A glycine, with no side chain to shield its backbone, lay in a strand at the binding site of the target, a DUF2169 domain-containing protein from Burkholderiales. The binder was a helical miniprotein of 85 residues.

Target sequence: MFIGWKPWEVTDPDFGRLTYARGVWRGRIAALGPGAVPLEVCGSRRAPDAAALLMVRSLCARYAVWRTLLGRQLLEHLLPLREAVDSGALPPPAEPLPDIRHPGEVWPYVATEFVAVAPVGGRLTLDVGYCVMWDEEHILRARFQEGRFVELRGSTLCPQWGRMRLG

Starting binder: SRELREEAEKTKALLRYIFIRGIDPDDPEFRRLYEEARRRIRELRRRGVDREELRELLREMAEYKERRGNKKMAREARKLYEEAS

Predicted complex (target, then binder):
């Protein structure tokens, strides 16, 4: 018997209330920055996947270190766009691209949108979703597998995080 | 000529943007930019412009995406490599 536990709800010591719907466990996570964002983890109808939750705890514990790497990755995402605009390969944007010179300077232009953990190609995969000022039409997914950063991957959907496919 | 070298540099910049941006190849915006890059590669080829740097970039992008398990994107880079041949 699950004393204090409902079939579609659990309480996690780190993430609070998680509720099951449509194949995923959903809650909120505040550890990555200002404000809480959606957290989605895979699992059975009975419980969130324990390994998926462990990945999220590990991300939170190390996020200051990852944030440094992610700042570099986000700047490296901006730089080819700036080069394409400056060279005339693309038209100038309506608003000037941010004059970011150092990785730590990206963060005022970046919004964290979600954290999601699910299998991708048979591997448990954690994505941190970011919206960036220089590409408001696409979410950037910082993808982690096996404790390692894999890459930033673009998505076709923004701002709908609960409806994006992991892939 | 100077104009043709500038077009080659613009094409290289566009290719970097397309592949670093990393959106799914089935996305219409990817297809639009990809086709624009393909047109530019064909024009450079028609005009006899040296394309060695473009081929090297595309080979590097294909290898990068393949090593990270992004086979669809690696395939798209290889197709453009063939166009630049």

That glycine, target G154, formed a backbone hydrogen bond with the loop after binder helix 1, while the helix itself lay along the target's stretch from P80 to L90. All structures and outcomes here were predicted rather than measured, and real binding may differ. Each mutant was compared with the baseline, the best design up to that point.

K65D, in binder helix 3, was disfavored by the calculation. The lysine had formed a salt bridge with target E151, whereas the shorter, negative aspartate found no lasting partner. Nearby binder R68 also lost its hold on target V150 and E151.

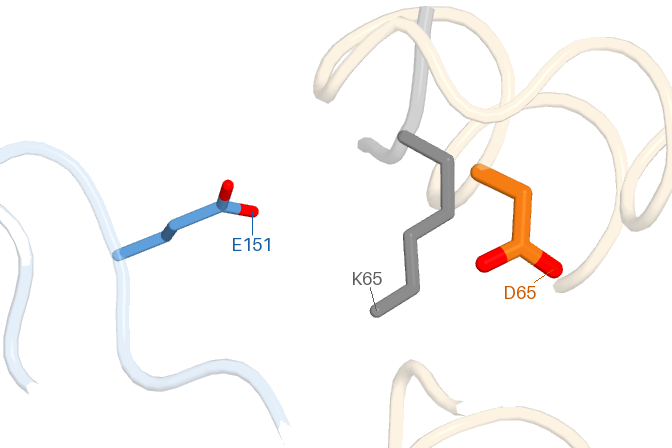
K65D beside target E151, with the old side chain in gray, the new one in orange and the target in blue. In every panel, a dashed line is a polar contact in that particular model; only those that persist from model to model count as bonds in the text.

R40W, in helix 2, was strongly disfavored. The arginine had donated a hydrogen bond to the backbone of target A89, which the rigid tryptophan did not replace. Binder L33 also took over from L14 against target L90, suggesting that the surrounding packing had shifted.

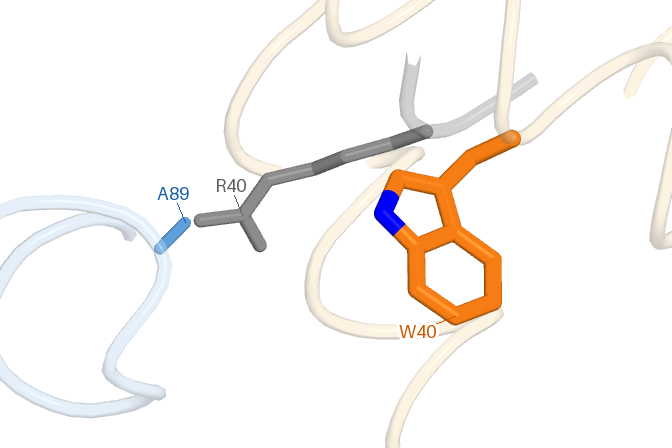
R40W with target A89.

The calculation favored I23L, in the loop after helix 1, and this mutant became the baseline. Leucine lay against target H138 and G154 just as isoleucine had, while binder N70 lost contact with target R153. Moving the side chain's branch away from the backbone may have eased the fit, though the contacts alone did not explain the gain.

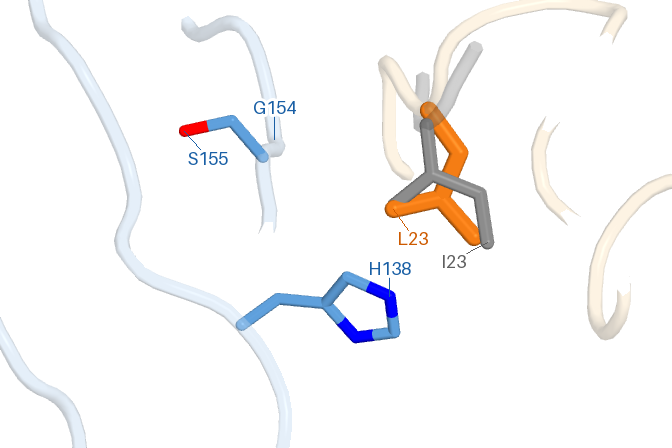
I23L with target H138, G154 and S155.

G22Y, in the same loop, was heavily disfavored. Binder G22 had supplied the backbone hydrogen bond to target G154, and with tyrosine there the binder could not be placed reliably. Such a close approach of two backbones probably left no room for a ring, or required a conformation easiest for glycine.

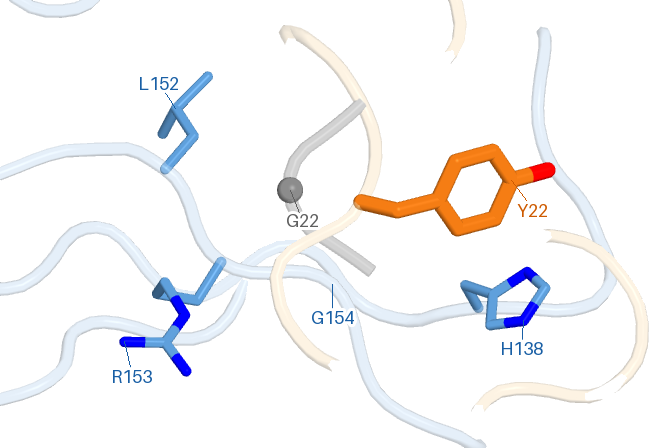
The G22Y mutant laid onto the earlier design's pose, with target H138, L152, R153 and G154.

E52R, in helix 3, was neutral in the calculation and was not kept. Neither side chain steadily engaged the target, which may be why reversing the charge mattered little. A new contact between binder E29 and target H138 brought no evident benefit.

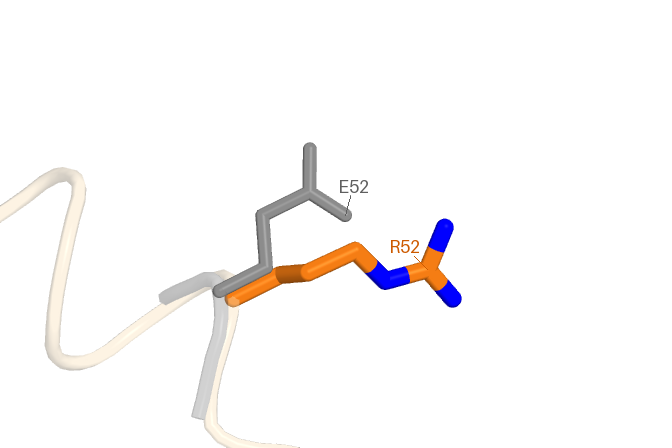
E52R, with no target residue near enough to draw.

K65F was disfavored. In this baseline the lysine only grazed target E151, and phenylalanine made no stable contact. Since both an acid and an aromatic ring had fared worse here, a positive charge near E151 seemed useful even without a firm salt bridge.

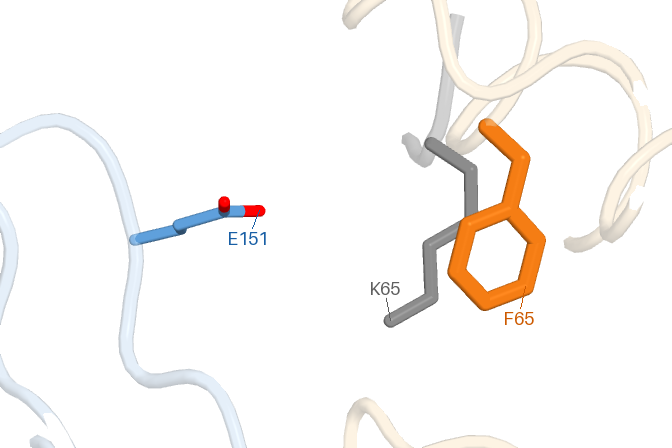
K65F with target E151.

The calculation strongly disfavored A13Y, in helix 1. Alanine had nestled against target E83 and A84. Tyrosine kept those partners and reached S87 as well, but binder R16 came away from target P80. The ring may have wedged the facing helices apart, costing more than its added contact was worth.

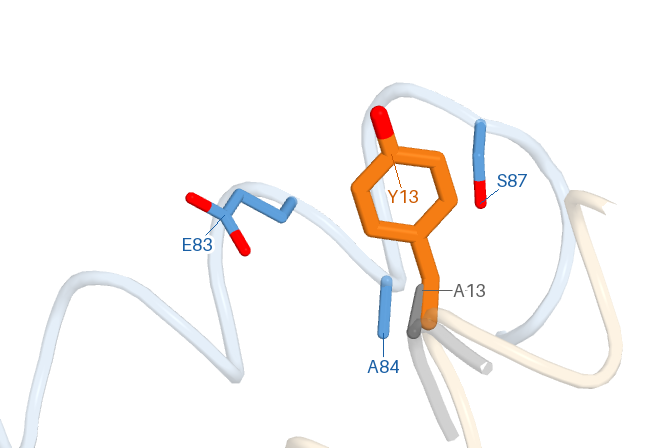
A13Y with target E83, A84 and S87.

R68E, in helix 3, was disfavored. Arginine had hydrogen-bonded to the backbone of target V150 and rested against E151. Glutamate could not donate that bond and brought a negative charge close to E151, a likely source of repulsion. The contact between binder R16 and target P80 disappeared too.

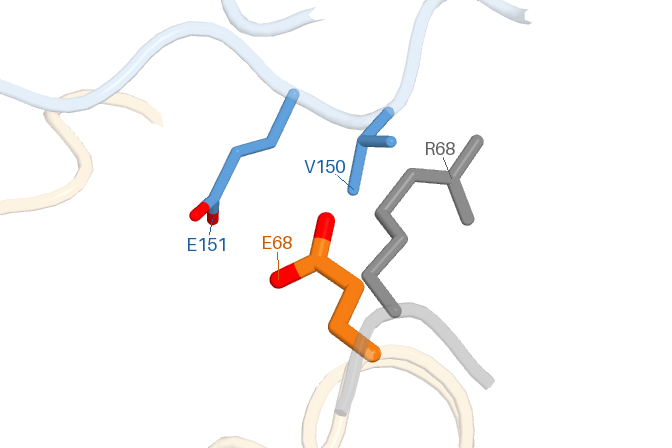
R68E with target V150 and E151.

I20S, in helix 1, was favored and joined I23L in the baseline. Serine touched target P80, as the bulkier isoleucine had. Binder R16 left P80 and binder R68 left target E151, so neither contact appeared essential. A smaller side chain may have let the helix settle more comfortably, but no new contact accounted for the improvement.

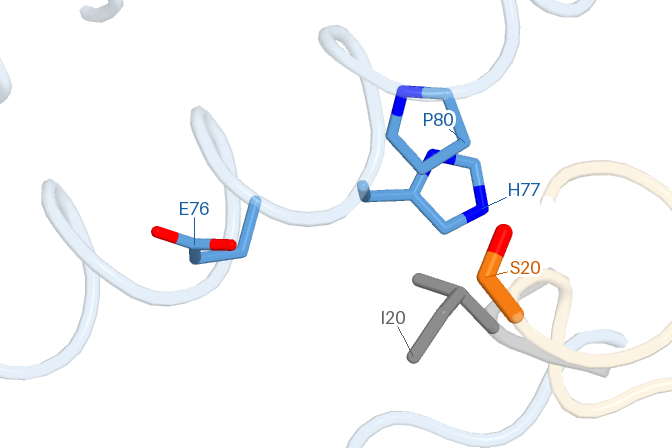
I20S with target E76, H77 and P80.

D24E, in the loop after helix 1, was strongly disfavored by the calculation. Aspartate had had no steady partner, and the longer glutamate formed a salt bridge with target R153, while binder Y17 gained target A84. However, binder R68 lost its hydrogen bond to the target's V150 backbone and ended up near the like-charged R153. That disturbance plausibly outweighed the new bridge.

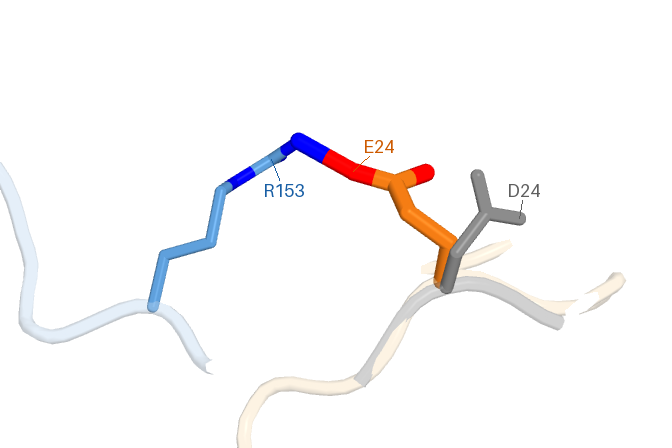
D24E with target R153.

E52R in helix 3, combined with E76A in helix 4, was neither favored nor disfavored, and the baseline stood. Neither position made lasting contact with the target before or after the change.

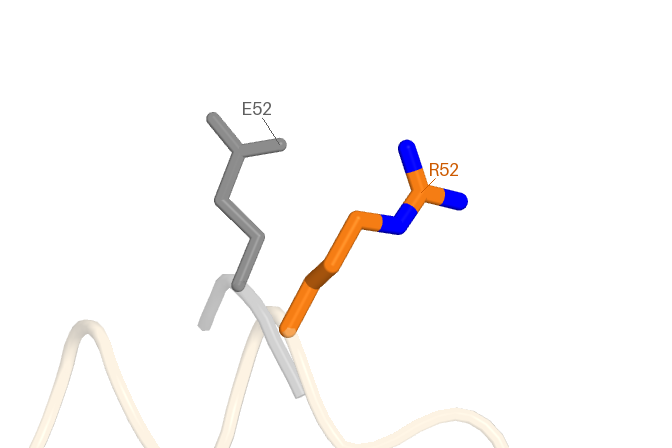
E52R from the double mutant, with no target residue within drawing range.

R38M, in helix 2, was sharply disfavored. Neither arginine nor methionine held on to the target, yet the bond from binder R68 to the backbone of target V150 vanished. R38 may have helped keep the binder's helices in position, although the contacts did not show how.

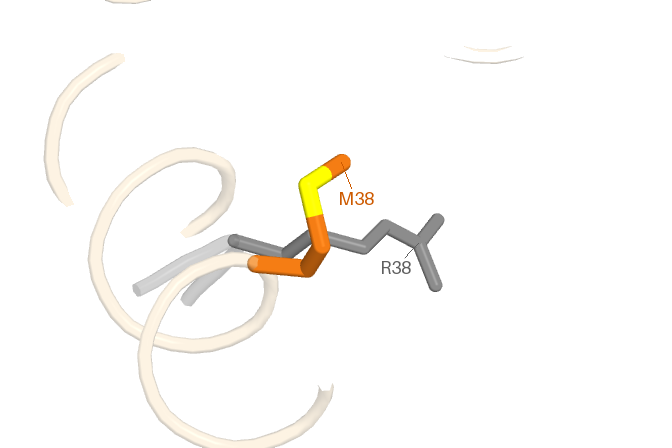
R38M, with no target residue close enough to appear.

The calculation heavily disfavored R68K. Lysine preserved the charge but lost the hydrogen bond to the backbone of target V150 and found no substitute. Together with R68E, this suggested that the position depended on the reach and hydrogen-bonding geometry of arginine's guanidinium group, beyond charge alone.

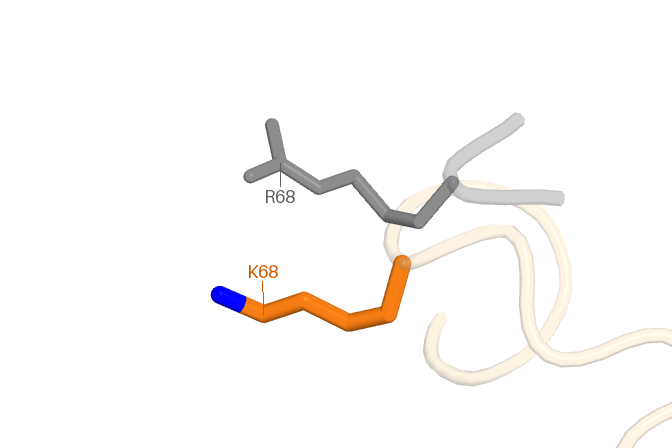
R68K, with the old binder laid onto the new pose and no target residue near enough to draw.

E29H and L33T, made together in helix 2, were favored and carried forward. Binder E29 had touched target H138 while sitting close to the like-charged E137, and histidine kept the contact without that repulsion. Binder L33 had only brushed target L90, and threonine had no steady partner. Elsewhere, binder Y17 gained target A84, and binder R21 traded target D135 and H138 for hydrogen bonds to the side chain and backbone of H77. Relief of repulsion was a plausible cause, but neither change was tested alone.

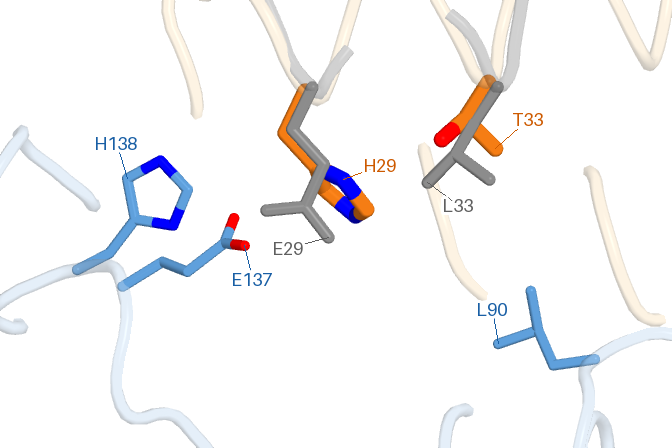
E29H and L33T with target L90, E137 and H138.

R16Y, in helix 1, left the calculation essentially unmoved and was not adopted. Arginine's salt bridge with target E83 gave way to tyrosine resting on P80. Binder R21 regained its bridge to target D135, while binder A13 lost touch with E83, so gains and losses may have roughly cancelled.

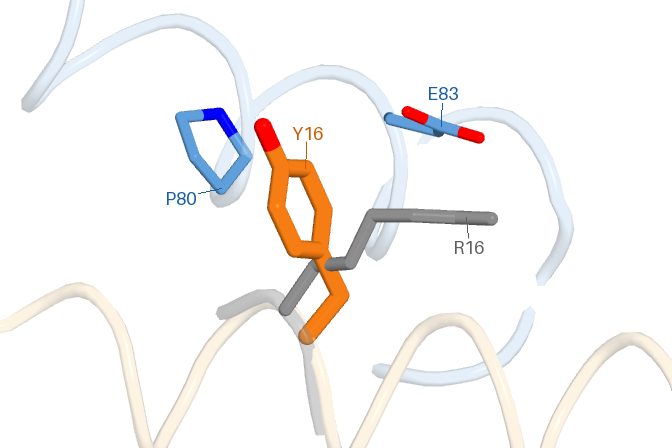
R16Y with target P80 and E83.

The best design carried I20S, I23L, E29H and L33T. It was strongly favored over the starting binder, and its interface was predicted with confidence.

Final binder: SRELREEAEKTKALLRYIFSRGLDPDDPHFRRTYEEARRRIRELRRRGVDREELRELLREMAEYKERRGNKKMAREARKLYEEAS

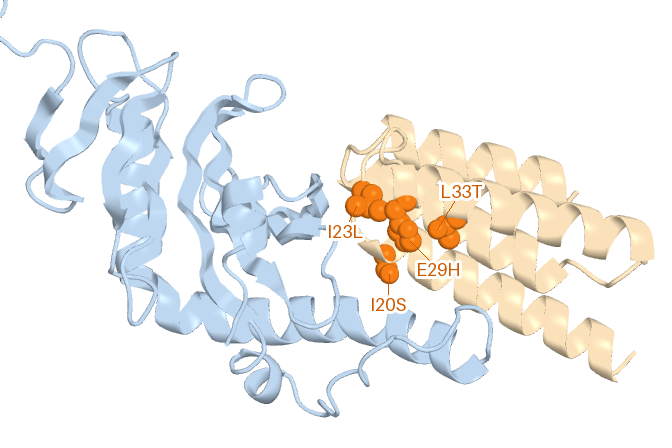
The whole final complex, with the target in pale blue, the binder in pale orange and the side chains that differ from the start as orange spheres.

Overall, the predictions favored a binder that hydrogen-bonded to this target's backbone, with glycine at binder position 22 meeting G154, arginine at 40 meeting A89 and arginine at 68 meeting V150. Along the target's helix and adjoining loop, they preferred small side chains, alanine at binder position 13 and serine at 20, while position 16 accepted arginine or tyrosine. Binder K10, L14 and Y17 also covered this surface and R21 bonded to target H77, though none of these was varied. Beside target H138, the preference was for leucine at binder position 23 and for histidine at 29, tested only alongside threonine at 33. Aspartate was preferred at binder position 24, and in the final model it reached target R153 without extra length.

The predictions argued against large rings at binder positions 13, 22 and 40, acidic side chains facing target E151, and the replacements tried for binder K65 and R38, even though neither held a steady contact in the final model. Conservative swaps also called for caution, since every mutant that lost the bond between binder R68 and the backbone of target V150 was disfavored.